# Mutating a nanobody against ENPP4

The target was human ENPP4 (UniProt Q9Y6X5): LPPKLLLVSFDGFRADYLKNYEFPHLQNFIKEGVLVEHVKNVFITKTFPNHYSIVTGLYEESHGIVANSMYDAVTKKHFSDSNDKDPFWWNEAVPIWVTNQLQENRSSAAAMWPGTDVPIHDTISSYFMNYNSSVSFEERLNNITMWLNNSNPPVTFATLYWEEPDASGHKYGPEDKENMSRVLKKIDDLIGDLVQRLKMLGLWENLNVIITSDHGMTQCSQDRLINLDSCIDHSYYTLIDLSPVAAILPKINRTEVYNKLKNCSPHMNVYLKEDIPNRFYYQHNDRIQPIILVADEGWTIVLNESSQKLGDHGYDNSLPSMHPFLAAHGPAFHKGYKHSTINIVDIYPMMCHILGLKPHPNNGTFGHTKCLLVDQWCI

The starting nanobody, numbered sequentially along its chain, was: EVQLVESGGGVVQPGRSLRLSCAASGFTFDDYAMHWVRQAPGKGLEWIGNIYHSGSKFYNPSLKSLVTISRDDSTNTLYLQMNSLRAEDTAIYYCARGYTVYFRSGDYQTKFDYWGKGTLVTVSS

Backbone model:
Amino acid sequence: LPPKLLLVSFDGFRADYLKNYEFPHLQNFIKEGVLVEHVKNVFITKTFPNHYSIVTGLYEESHGIVANSMYDAVTKKHFSDSNDKDPFWWNEAVPIWVTNQLQENRSSAAAMWPGTDVPIHDTISSYFMNYNSSVSFEERLNNITMWLNNSNPPVTFATLYWEEPDASGHKYGPEDKENMSRVLKKIDDLIGDLVQRLKMLGLWENLNVIITSDHGMTQCSQDRLINLDSCIDHSYYTLIDLSPVAAILPKINRTEVYNKLKNCSPHMNVYLKEDIPNRFYYQHNDRIQPIILVADEGWTIVLNESSQKLGDHGYDNSLPSMHPFLAAHGPAFHKGYKHSTINIVDIYPMMCHILGLKPHPNNGTFGHTKCLLVDQWCI
Amino acid sequence: EVQLVESGGGVVQPGRSLRLSCAASGFTFDDYAMHWVRQAPGKGLEWIGNIYHSGSKFYNPSLKSLVTISRDDSTNTLYLQMNSLRAEDTAIYYCARGYTVYFRSGDYQTKFDYWGKGTLVTVSS
């Protein structure tokens, strides 16, 4: 029987939620499997880039999904949540579901994972859902489990995406214990439903399941705003993305725009593209704009208005508040093993190993995750 | 059934203060952000501001110096305090129940699913 893998993401699940809230169902999942307490994600710590990094093993500059809002100056194309279907954006890398589906007698399935409703290198999963945030978790799960039971050709790799706790994290902020406790309890119940459904369908014993996330969440405040309009006139630049990493395309001399911005706030770093810190691996792609602004944790860049977000992400990937976790269970994984940290790009070569796929060139290190796997010597 | 009933409108002289109330019923008041919106004669709707259950407040920057929004969750009542009123503040003032949808992109959209009938404020000498 070919190995099977289900990759699940709960958007915006901050790593320390695990120790600060109760998760009876997730803790049972971890007890019988493995936990990685912190996953160091890629900069910028946004949804589209980090989901694509998980499935390609690449830094954002290498896979080309460099933000949730992008502009390509050569083609004049714009990318956004509502305009993400052009394969142009996605074709700088080969995600694992494409590699998997091109194998003999294998197919891939997807329930809402970013990019899975786009034909990438002229290949789209045999089973997928067009993105629609109104579709319930239960319906997503029903489709995924139905497709995993379809054996011709068998689905060997499946993805499942859910928007919480990201949406509630934006709404309440991670410091709102009452509301976040209620939200996280609902998510734990969904994890319980997932496991129970897999058991009821006879999938649980032979399916590898990874539960992870793309980033965390930090608290914001109306007392921590950076007003760009007080520093620079709109007419001097085109705004590609705003907060917490602003992407600035100058309309006048770049140095003049930089000089107007560099002293705008002590709570914001202003970088010329060539000066972006090397540790971000965020420089070598034309979709990265000539000037970026990086707000300090908990600060929000605005255009002379308030923000309706009480929590946000996108900040420096060294911040623990930006880090998600990873848990996994299945025949490939140890039981009861806990690991402290991996890089999010390490998930891809591990998944390729589990599925018997040859990984494309990538930034992950298989050695970082081999202790999670029963078939590897952990030295 | 959701109901929002504004009160406290009327005729007021320029430079004076006025407090509007909105009585809410038919839903769990403290689960929702509550908003004030106004419409001057011959003009479109103008958002004044909101207040969340947490007490966090957001104002239209052009009106920020004029207004204060508060809520009393024990009486299910929303308030709008207006100071130093001007003739241009003559409008129908609406209470609205809102919720904000947060997208995976980090963008958001605020929707208003229930509105009161409004209360008229006339600022004239």
């Amino acid at each position: 029987l070919p190995p099977k893998l289900l990759l699940v993401s709960f958007d915006g699940f901050r790593a320390d939620y695990l120790k600060n809230y109760e998760f009876p169902h997730l803790q049972n999942f971890i007890k019988e499997g493995v936990l990685v307490e912190h996953v160091k994600n890629v900069f910028i710590t946004k949804t589209f880039p980090n989901h694509y990094s998980i499935v390609t093993g690449l830094y954002e500059e290498s896979h080309g999904i460099v933000a949730n809002s992008m502009y390509d100056a050569v083609t004049k194309k714009h990318f956004s949540d509502s305009n993400d279907k052009d394969p142009f954006w996605w074709n700088e890398a080969v995600p694992i579901w494409v590699t998997n589906q091109l194998q003999e007698n294998r197919s891939s399935a997807a329930a809402m994972w970013p990019g899975t409703d786009v034909p990438i290198h002229d290949t789209i999963s045999s089973y997928f859902m067009n993105y629609n945030s109104s579709v319930s978790f239960e319906e997503r799960l029903n489709n995924i489990t139905m497709w995993l039971n379809n054996s011709n050709p068998p689905v060997t790799f499946a993805t499942l995406y859910w928007e919480e706790p990201d949406a509630s994290g934006h709404k309440y902020g991670p410091e709102d214990k009452e509301n976040m406790s209620r939200v996280l309890k609902k998510i734990d119940d969904l994890i319980g439903d997932l496991v129970q459904r897999l058991k009821m369908l006879g999938l649980w014993e032979n399916l590898n399941v990874i539960i992870t996330s793309d980033h965390g969440m930090t608290q914001c405040s109306q007392d921590r705003l950076i007003n760009l309009d007080s520093c620079i006139d709109h007419s001097y630049y085109t705004l590609i993305d705003l907060s917490p990493v602003a992407a600035i395309l100058p309309k006048i001399n770049r140095t003049e725009v930089y000089n107007k911005l560099k002293n705008c706030s002590p709570h914001m770093n202003v970088y010329l593209k060539e000066d972006i810190p090397n540790r971000f691996y965020y420089q070598h792609n034309d979709r990265i704009q000539p000037i970026i602004l990086v707000a300090d944790e908990g600060w929000t860049i605005v255009l002379n208005e308030s923000s309706q977000k009480l929590g946000d992400h996108g900040y420096d990937n060294s911040l623990p508040s930006m880090h998600p976790f990873l848990a996994a269970h299945g025949p490939a994984f140890h039981k009861g093993y806990k690991h402290s940290t991996i890089n999010i790009v390490d998930i891809y070569p591990m998944m390729c190993h589990i599925l018997g796929l040859k990984p494309h060139p990538n930034n992950g290190t298989f050695g970082h995750t081999k202790c999670l796997l029963v078939d590897q010597w952990c030295i | 059934e959701v109901q929002l009933v504004e009160s406290g409108g009327g005729v007021v002289q320029p430079g004076r203060s006025l407090r509007l109330s909105c009585a809410a019923s038919g839903f769990t008041f403290d689960d929702y952000a509550m908003h004030w919106v106004r419409q001057a004669p011959g003009k479109g709707l103008e958002w004044i501001g909101n207040i969340y259950h947490s007490g966090s407040k957001f104002y239209n920057p052009s009106l920020k110096s004029l207004v204060t929004i508060s809520r009393d969750d024990s009486t299910n009542t929303l308030y709008l305090q207006m100071n130093s009123l001007r003739a241009e503040d003559t409008a129908i003032y609406y209470c609205a129940r809102g919720y904000t949808v947060y997208f995976r992109s980090g963008d958001y959209q605020t929707k208003f699913d229930y509105w009161g009938k409004g209360t008229l404020v006339t600022v004239s000498s």

All structures and effects described here were predicted by computation, and none was checked in an experiment.

1. Threonine in place of the nanobody's Lys57 in CDR2, with leucine in place of Phe103 in CDR3, was predicted to bind just as poorly as the start. Neither design could be placed reliably on the target, so there were no contacts to interpret, and the start was retained.

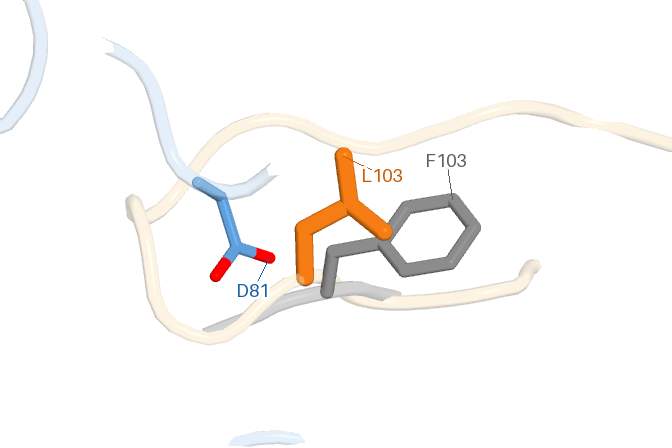
Leucine (orange) in place of Phe103 (gray), with target Asp81 (blue). Here and below, any dashes link polar atoms that lie close in one sampled model; the discussion ignores those that don't recur across predictions.

2. Glutamate in place of His53 in CDR2, threonine in place of Lys57 and glutamate in place of Asp107 in CDR3 left predicted binding about the same. The nanobody's position remained uncertain, and the mutations were set aside.

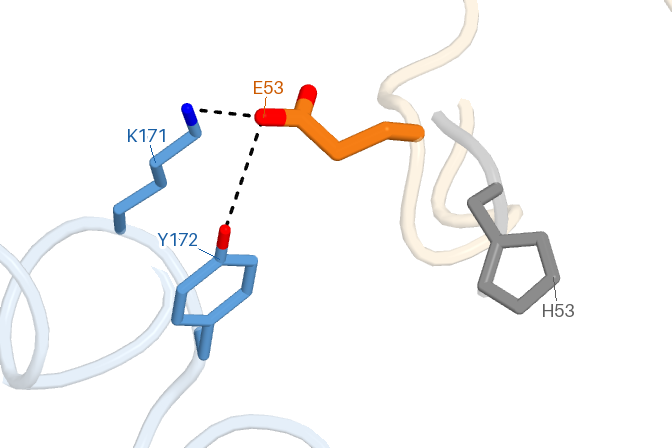
Glutamate in place of His53, with target Lys171 and Tyr172.

3. A variant with histidine in place of Tyr52 and tyrosine in place of Phe58 in CDR2, plus histidine in place of Phe103 and tryptophan in place of Gly106 in CDR3, was predicted to bind no better than the start. These aromatic substitutions produced no convincing complex and were dropped.

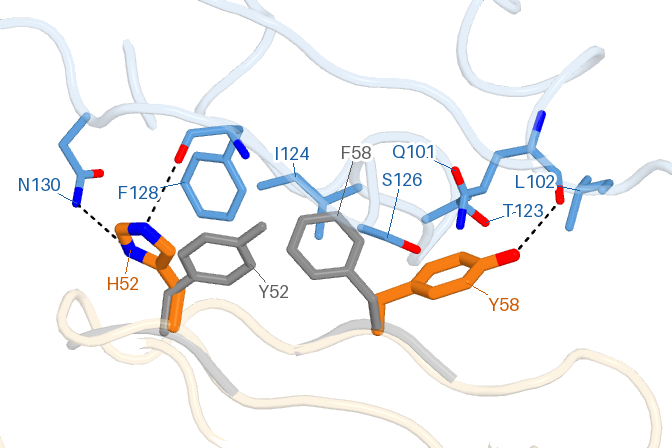
Tyrosine in place of Phe58 and histidine in place of Tyr52, with the old binder laid onto the new pose and target residues including Ile124 and Phe128.

4. Glutamate in place of His53, threonine in place of Lys57, glutamate in place of Asp107 and lysine in place of Gln109 in CDR3 were predicted to improve binding. A defined interface appeared, in which Glu53 formed a salt bridge with target Lys171 and a hydrogen bond to target Tyr172, both natural partners for a carboxylate. Thr57 only grazed target Gln222. Lys109 was the sole difference from variant 2, yet like Glu107 it had no consistent target partner, so the contacts did not explain its effect. This became the best design so far.

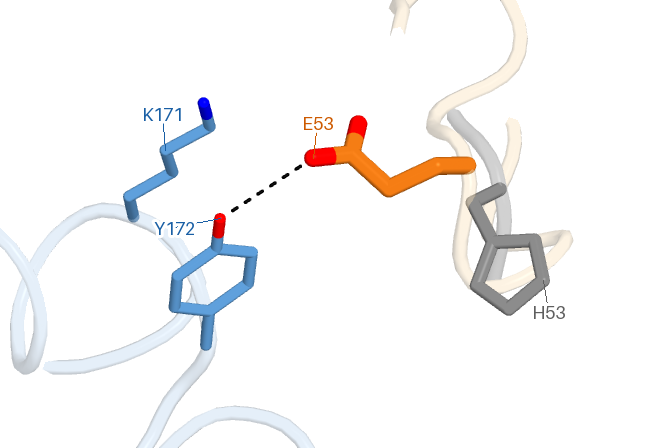
Glutamate in place of His53, with target Lys171 and Tyr172.

5. Tryptophan in place of Tyr108 and glutamine in place of Lys109, both in CDR3, were predicted to impair binding. Tyr108 had rested against target Gln308 and Lys309 and hydrogen-bonded to the Gln308 backbone, but the variant had no dependable placement. The bulkier ring, the loss of lysine or both could have been responsible. Neither mutation was kept.

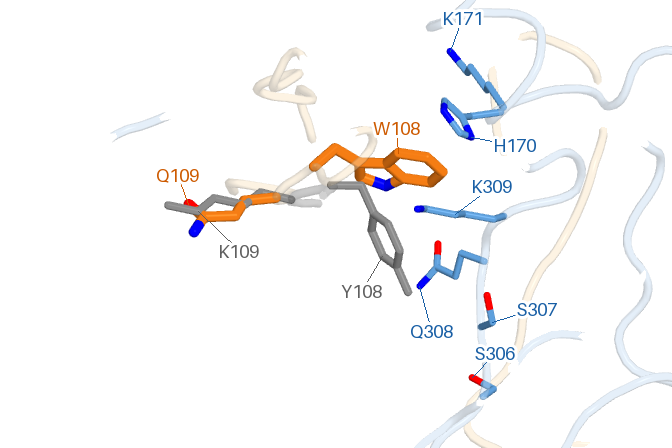
Tryptophan in place of Tyr108 and glutamine in place of Lys109, with target residues including Gln308 and Lys309.

6. Tryptophan in place of Tyr102 in CDR3 left expected affinity essentially unchanged. Both rings lay against target Ala167, His170, Lys171 and Lys309, but tryptophan lacked the tyrosine's hydrogen bond to the target's Gln308 backbone. Elsewhere, Glu53 lost its bond to target Tyr172, while the nanobody's Arg104 gained a backbone hydrogen bond to target Asp81 and approached the like-charged target Lys85. Gains and losses may have cancelled, and variant 4 stood.

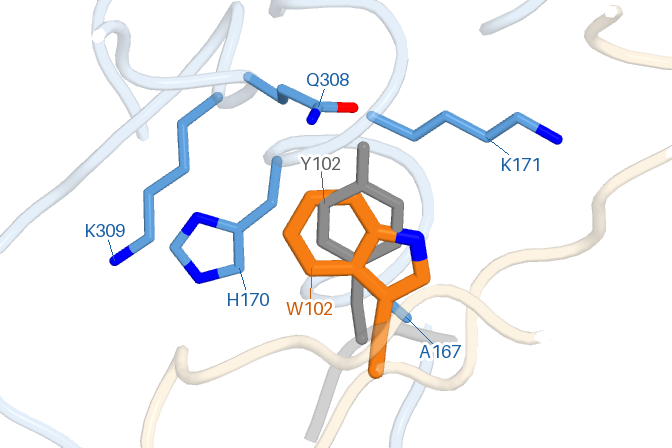
Tryptophan in place of Tyr102, with target Ala167, His170, Lys171, Gln308 and Lys309.

7. With threonine in place of Ser54 in CDR2 and tryptophan in place of Tyr102, the nanobody was predicted to bind better. Ser54 had only brushed target Asp176, whereas Thr54 packed against target Tyr172. Trp102 sat as in variant 6, and the nanobody's Ser105 gained contacts with target Asn68 and Asp81. Only Thr54 separated the two variants, so it accounted for the gain in this background, perhaps because its extra methyl group suited the tyrosine ring. Both mutations were carried forward.

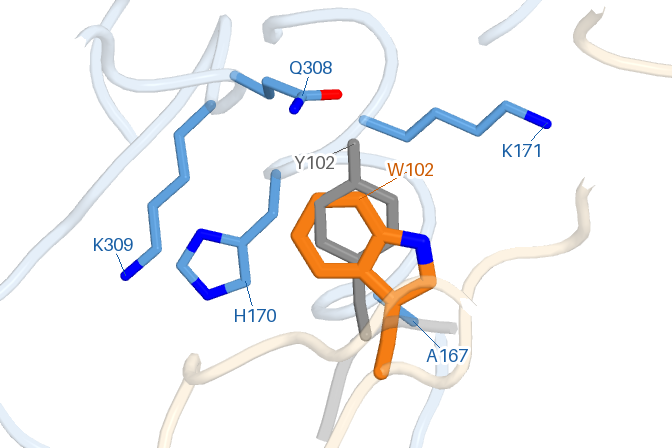
Tryptophan in place of Tyr102, with target residues including His170, Lys171 and Lys309.

8. Serine in place of Thr54, histidine in place of Thr57, glutamate in place of Tyr99 in CDR3, leucine in place of Phe103 and glutamine in place of Lys109 were expected to enhance affinity slightly. Position 54 lost its packing, but the His57 backbone hydrogen-bonded to target Gln222, and Glu107 gained a salt bridge with target Lys309. Leu103, like the phenylalanine, scarcely reached the target, and positions 99 and 109 made no lasting contact. The new polar interactions may have outweighed the loss. All five mutations were kept, showing that Lys109 was dispensable in this setting.

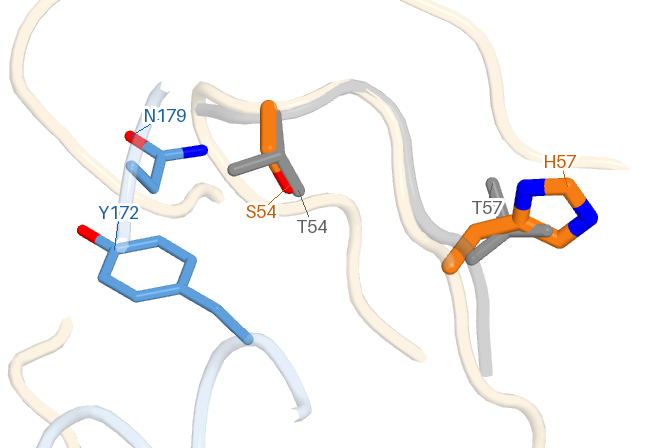
Serine in place of Thr54 and histidine in place of Thr57, with target Tyr172 and Asn179.

9. The variant with lysine in place of His57 and histidine in place of Thr100 in CDR3 was predicted to bind far worse. Position 57 lost its bond to target Gln222. His100 lightly touched target Gln308, where threonine had made no stable contact, and the nanobody's Tyr108 lost both its bond to the Gln308 backbone and its packing on target Lys309. The larger histidine may have disturbed that patch, although neither mutation was tested alone. Variant 8 remained the best design so far.

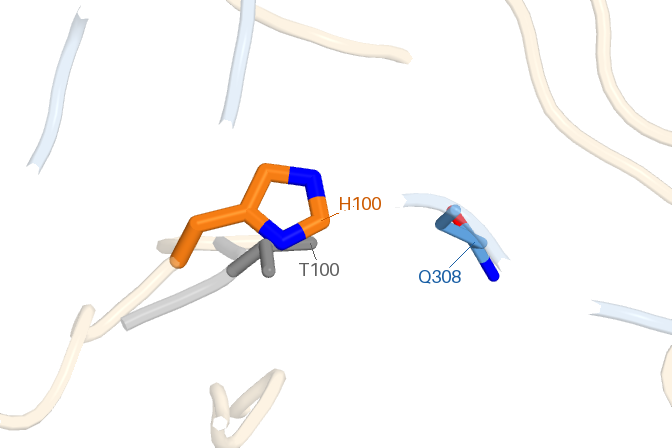
Histidine in place of Thr100, with target Gln308.

10. Aspartate in place of Tyr52, glutamine in place of Glu53, asparagine in place of Phe58 and serine in place of Gly106 were expected to reduce affinity sharply. No reliable complex remained. Tyr52 had contacted target Lys171 and Gln308, Glu53 had paired with that lysine, and Phe58 had covered target Gln222, Ser307, Gln308 and Leu310. The Gly106 backbone had bonded to target Lys309. Removing two rings and a charge probably stripped CDR2 of its grip, though individual effects could not be separated. The variant was discarded.

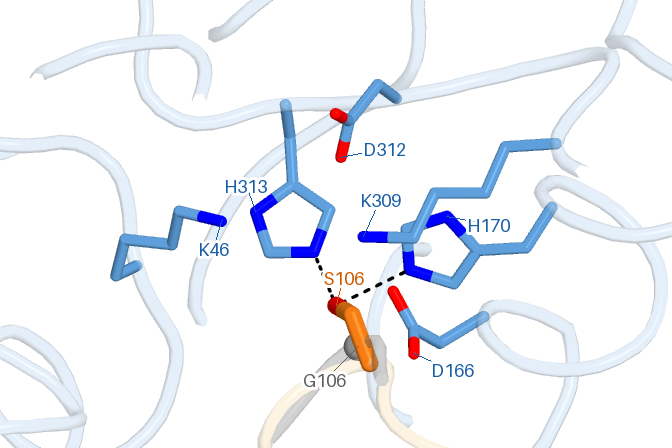
Serine in place of Gly106, with target residues including Asp166, His170 and Lys309.

11. Lysine in place of His57 and tyrosine in place of Val101 in CDR3 made little difference to predicted binding. The bond to target Gln222 disappeared again, and neither residue at 101 engaged the target. The variant was not kept, but its tolerance of Lys57 pointed to His100 as the likelier problem in variant 9.

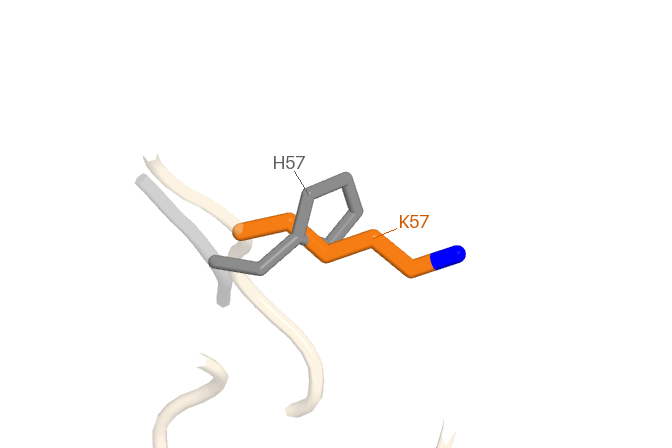
Lysine in place of His57, with no target residue near enough to draw.

12. Threonine in place of Ala33 in CDR1, lysine in place of His57, and, in CDR3, isoleucine in place of Thr110 and glutamate in place of Lys111 were predicted to improve binding. Thr33 and Ile110 made faint new contacts with target Lys171 and Gln308, respectively, while position 111 still had no partner. This time Lys57 kept the backbone bond to target Gln222. Framework Trp47 settled against target Gln308, Tyr52 shifted its hydrogen bond to that residue's backbone, and Glu53 regained target Tyr172, although Glu107 lost its salt bridge. Several small adjustments may have added up, and all four mutations were retained.

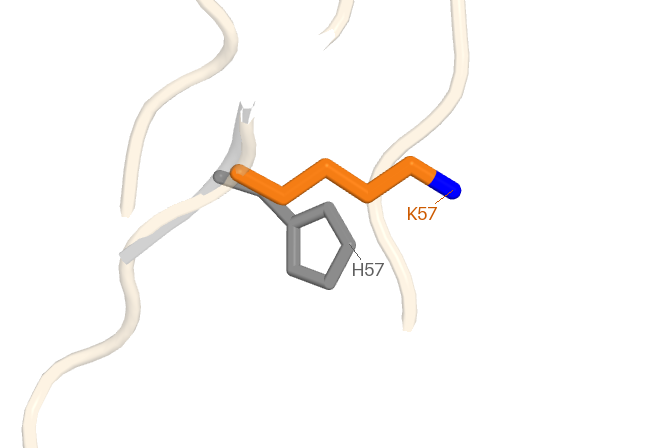
Lysine in place of His57, with no target residue within drawing range.

13. Tyrosine in place of Thr33 was predicted to impair binding. The ring packed against target Lys171, which threonine had only skimmed, and other contacts appeared, including the Glu107 salt bridge, while Trp47 lost its contact with target Gln308. The contacts did not readily explain the decline, and Thr33 stayed.

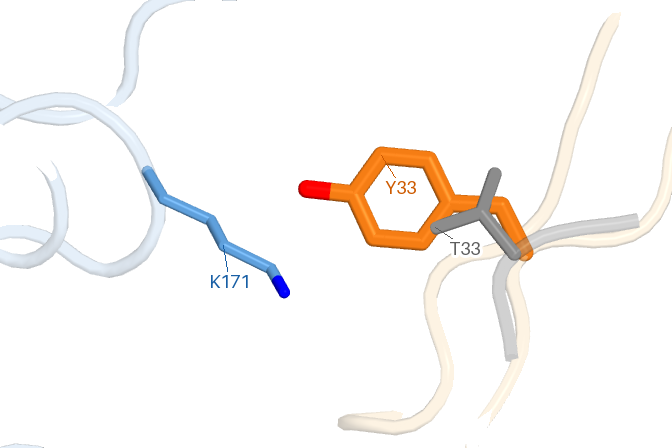
Tyrosine in place of Thr33, with target Lys171.

14. Threonine in place of Ser54 and arginine in place of Glu107 were expected to enhance affinity. Ser54 by now packed against target Tyr172, as did its replacement. Glu107 had been in marginal contact with target Lys309, whereas Arg107 hydrogen-bonded to target Ser69, plausibly helped by its long reach and donor groups. Trp102 and Ile110 gained packing on target Gln308, while Arg104 let go of target Asp81. Neither mutation could be credited alone, and both entered the best design so far.

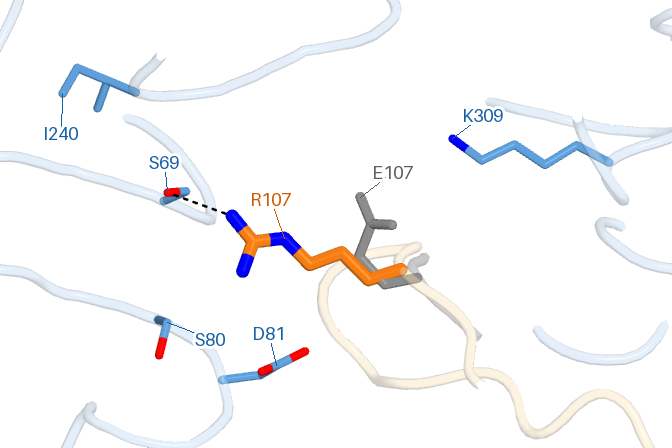
Arginine in place of Glu107, with target residues including Ser69, Asp81 and Lys309.

15. With phenylalanine in place of Arg104, asparagine in place of Arg107 and leucine in place of Ile110, all in CDR3, the nanobody was predicted to bind far worse. Arg104 had lain against target Phe48, Tyr131 and Tyr161, with a salt bridge to target Asp84 and a backbone hydrogen bond to target Thr47. Phenylalanine kept the aromatic neighbours but lost both polar interactions. Asn107 lost the bond to target Ser69, while Leu110 preserved the packing on target Gln308. Losing the arginines was the likelier cause, and the variant was rejected.

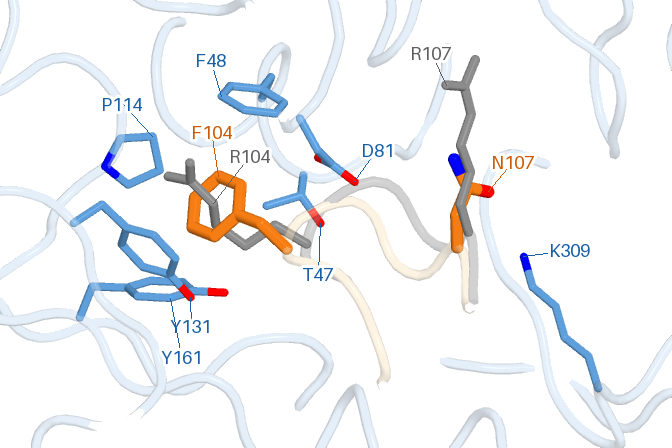
Phenylalanine in place of Arg104 and asparagine in place of Arg107, with target residues including Phe48, Tyr131 and Tyr161.

16. Lysine in place of Leu103, threonine in place of Ser105 and glutamate in place of Arg107, all in CDR3, were expected to reduce affinity slightly. Lys103 only grazed target Asp81, against which leucine had packed. Thr105 added packing on target Phe48 but lost serine's hydrogen bond to Asp81, and Glu107 lacked the bond to target Ser69. These losses may have explained the small decline, and the mutations were not kept.

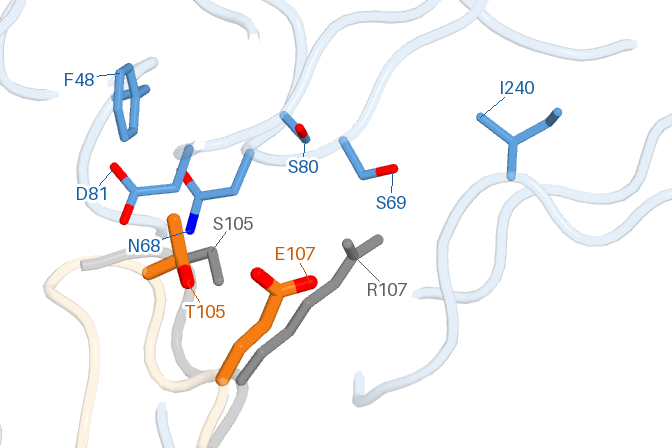
Threonine in place of Ser105 and glutamate in place of Arg107, with target residues including Phe48, Ser69 and Asp81.

The best design overall was variant 14, predicted to bind far better than the start: EVQLVESGGGVVQPGRSLRLSCAASGFTFDDYTMHWVRQAPGKGLEWIGNIYETGSKFYNPSLKSLVTISRDDSTNTLYLQMNSLRAEDTAIYYCARGETVWLRSGRYQIEFDYWGKGTLVTVSS

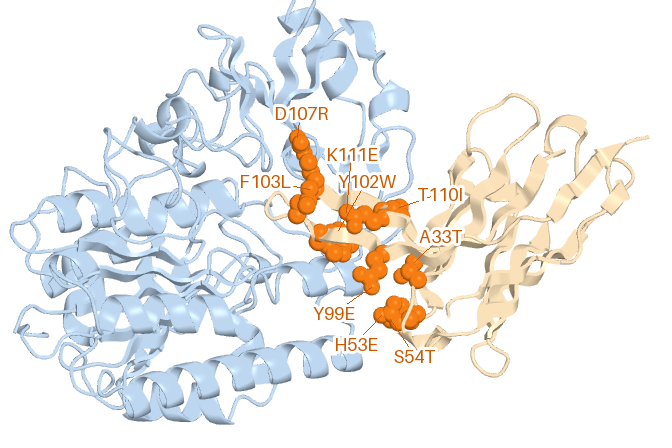
The final complex, with the target pale blue, the nanobody pale orange and side chains that differ from the start as orange spheres.

The predictions favored a binder with aromatic residues at 52, 58, 102 and 108, arranged against the target's helical Ala167, His170 and Lys171 and its Ser307 to Leu310 loop. Beside these, they favored glutamate at 53 for target Lys171 and Tyr172, and threonine at 54, although serine was tolerated. Small polar residues, Asn50 and Thr100, supplied hydrogen bonds to target Gln308 in the final model. In CDR3, the favored arrangement had Arg104 joining the target's aromatic cluster and Asp84, Leu103 and Ser105 against target Asp81, and Arg107 reaching target Ser69.

The predictions argued against tyrosine at 33, despite its added contacts. Less certainly, because the mutations came in groups, they also disfavored larger side chains at 100 and 108, removing the CDR2 rings and the charge at 53, and replacing the arginines at 104 and 107.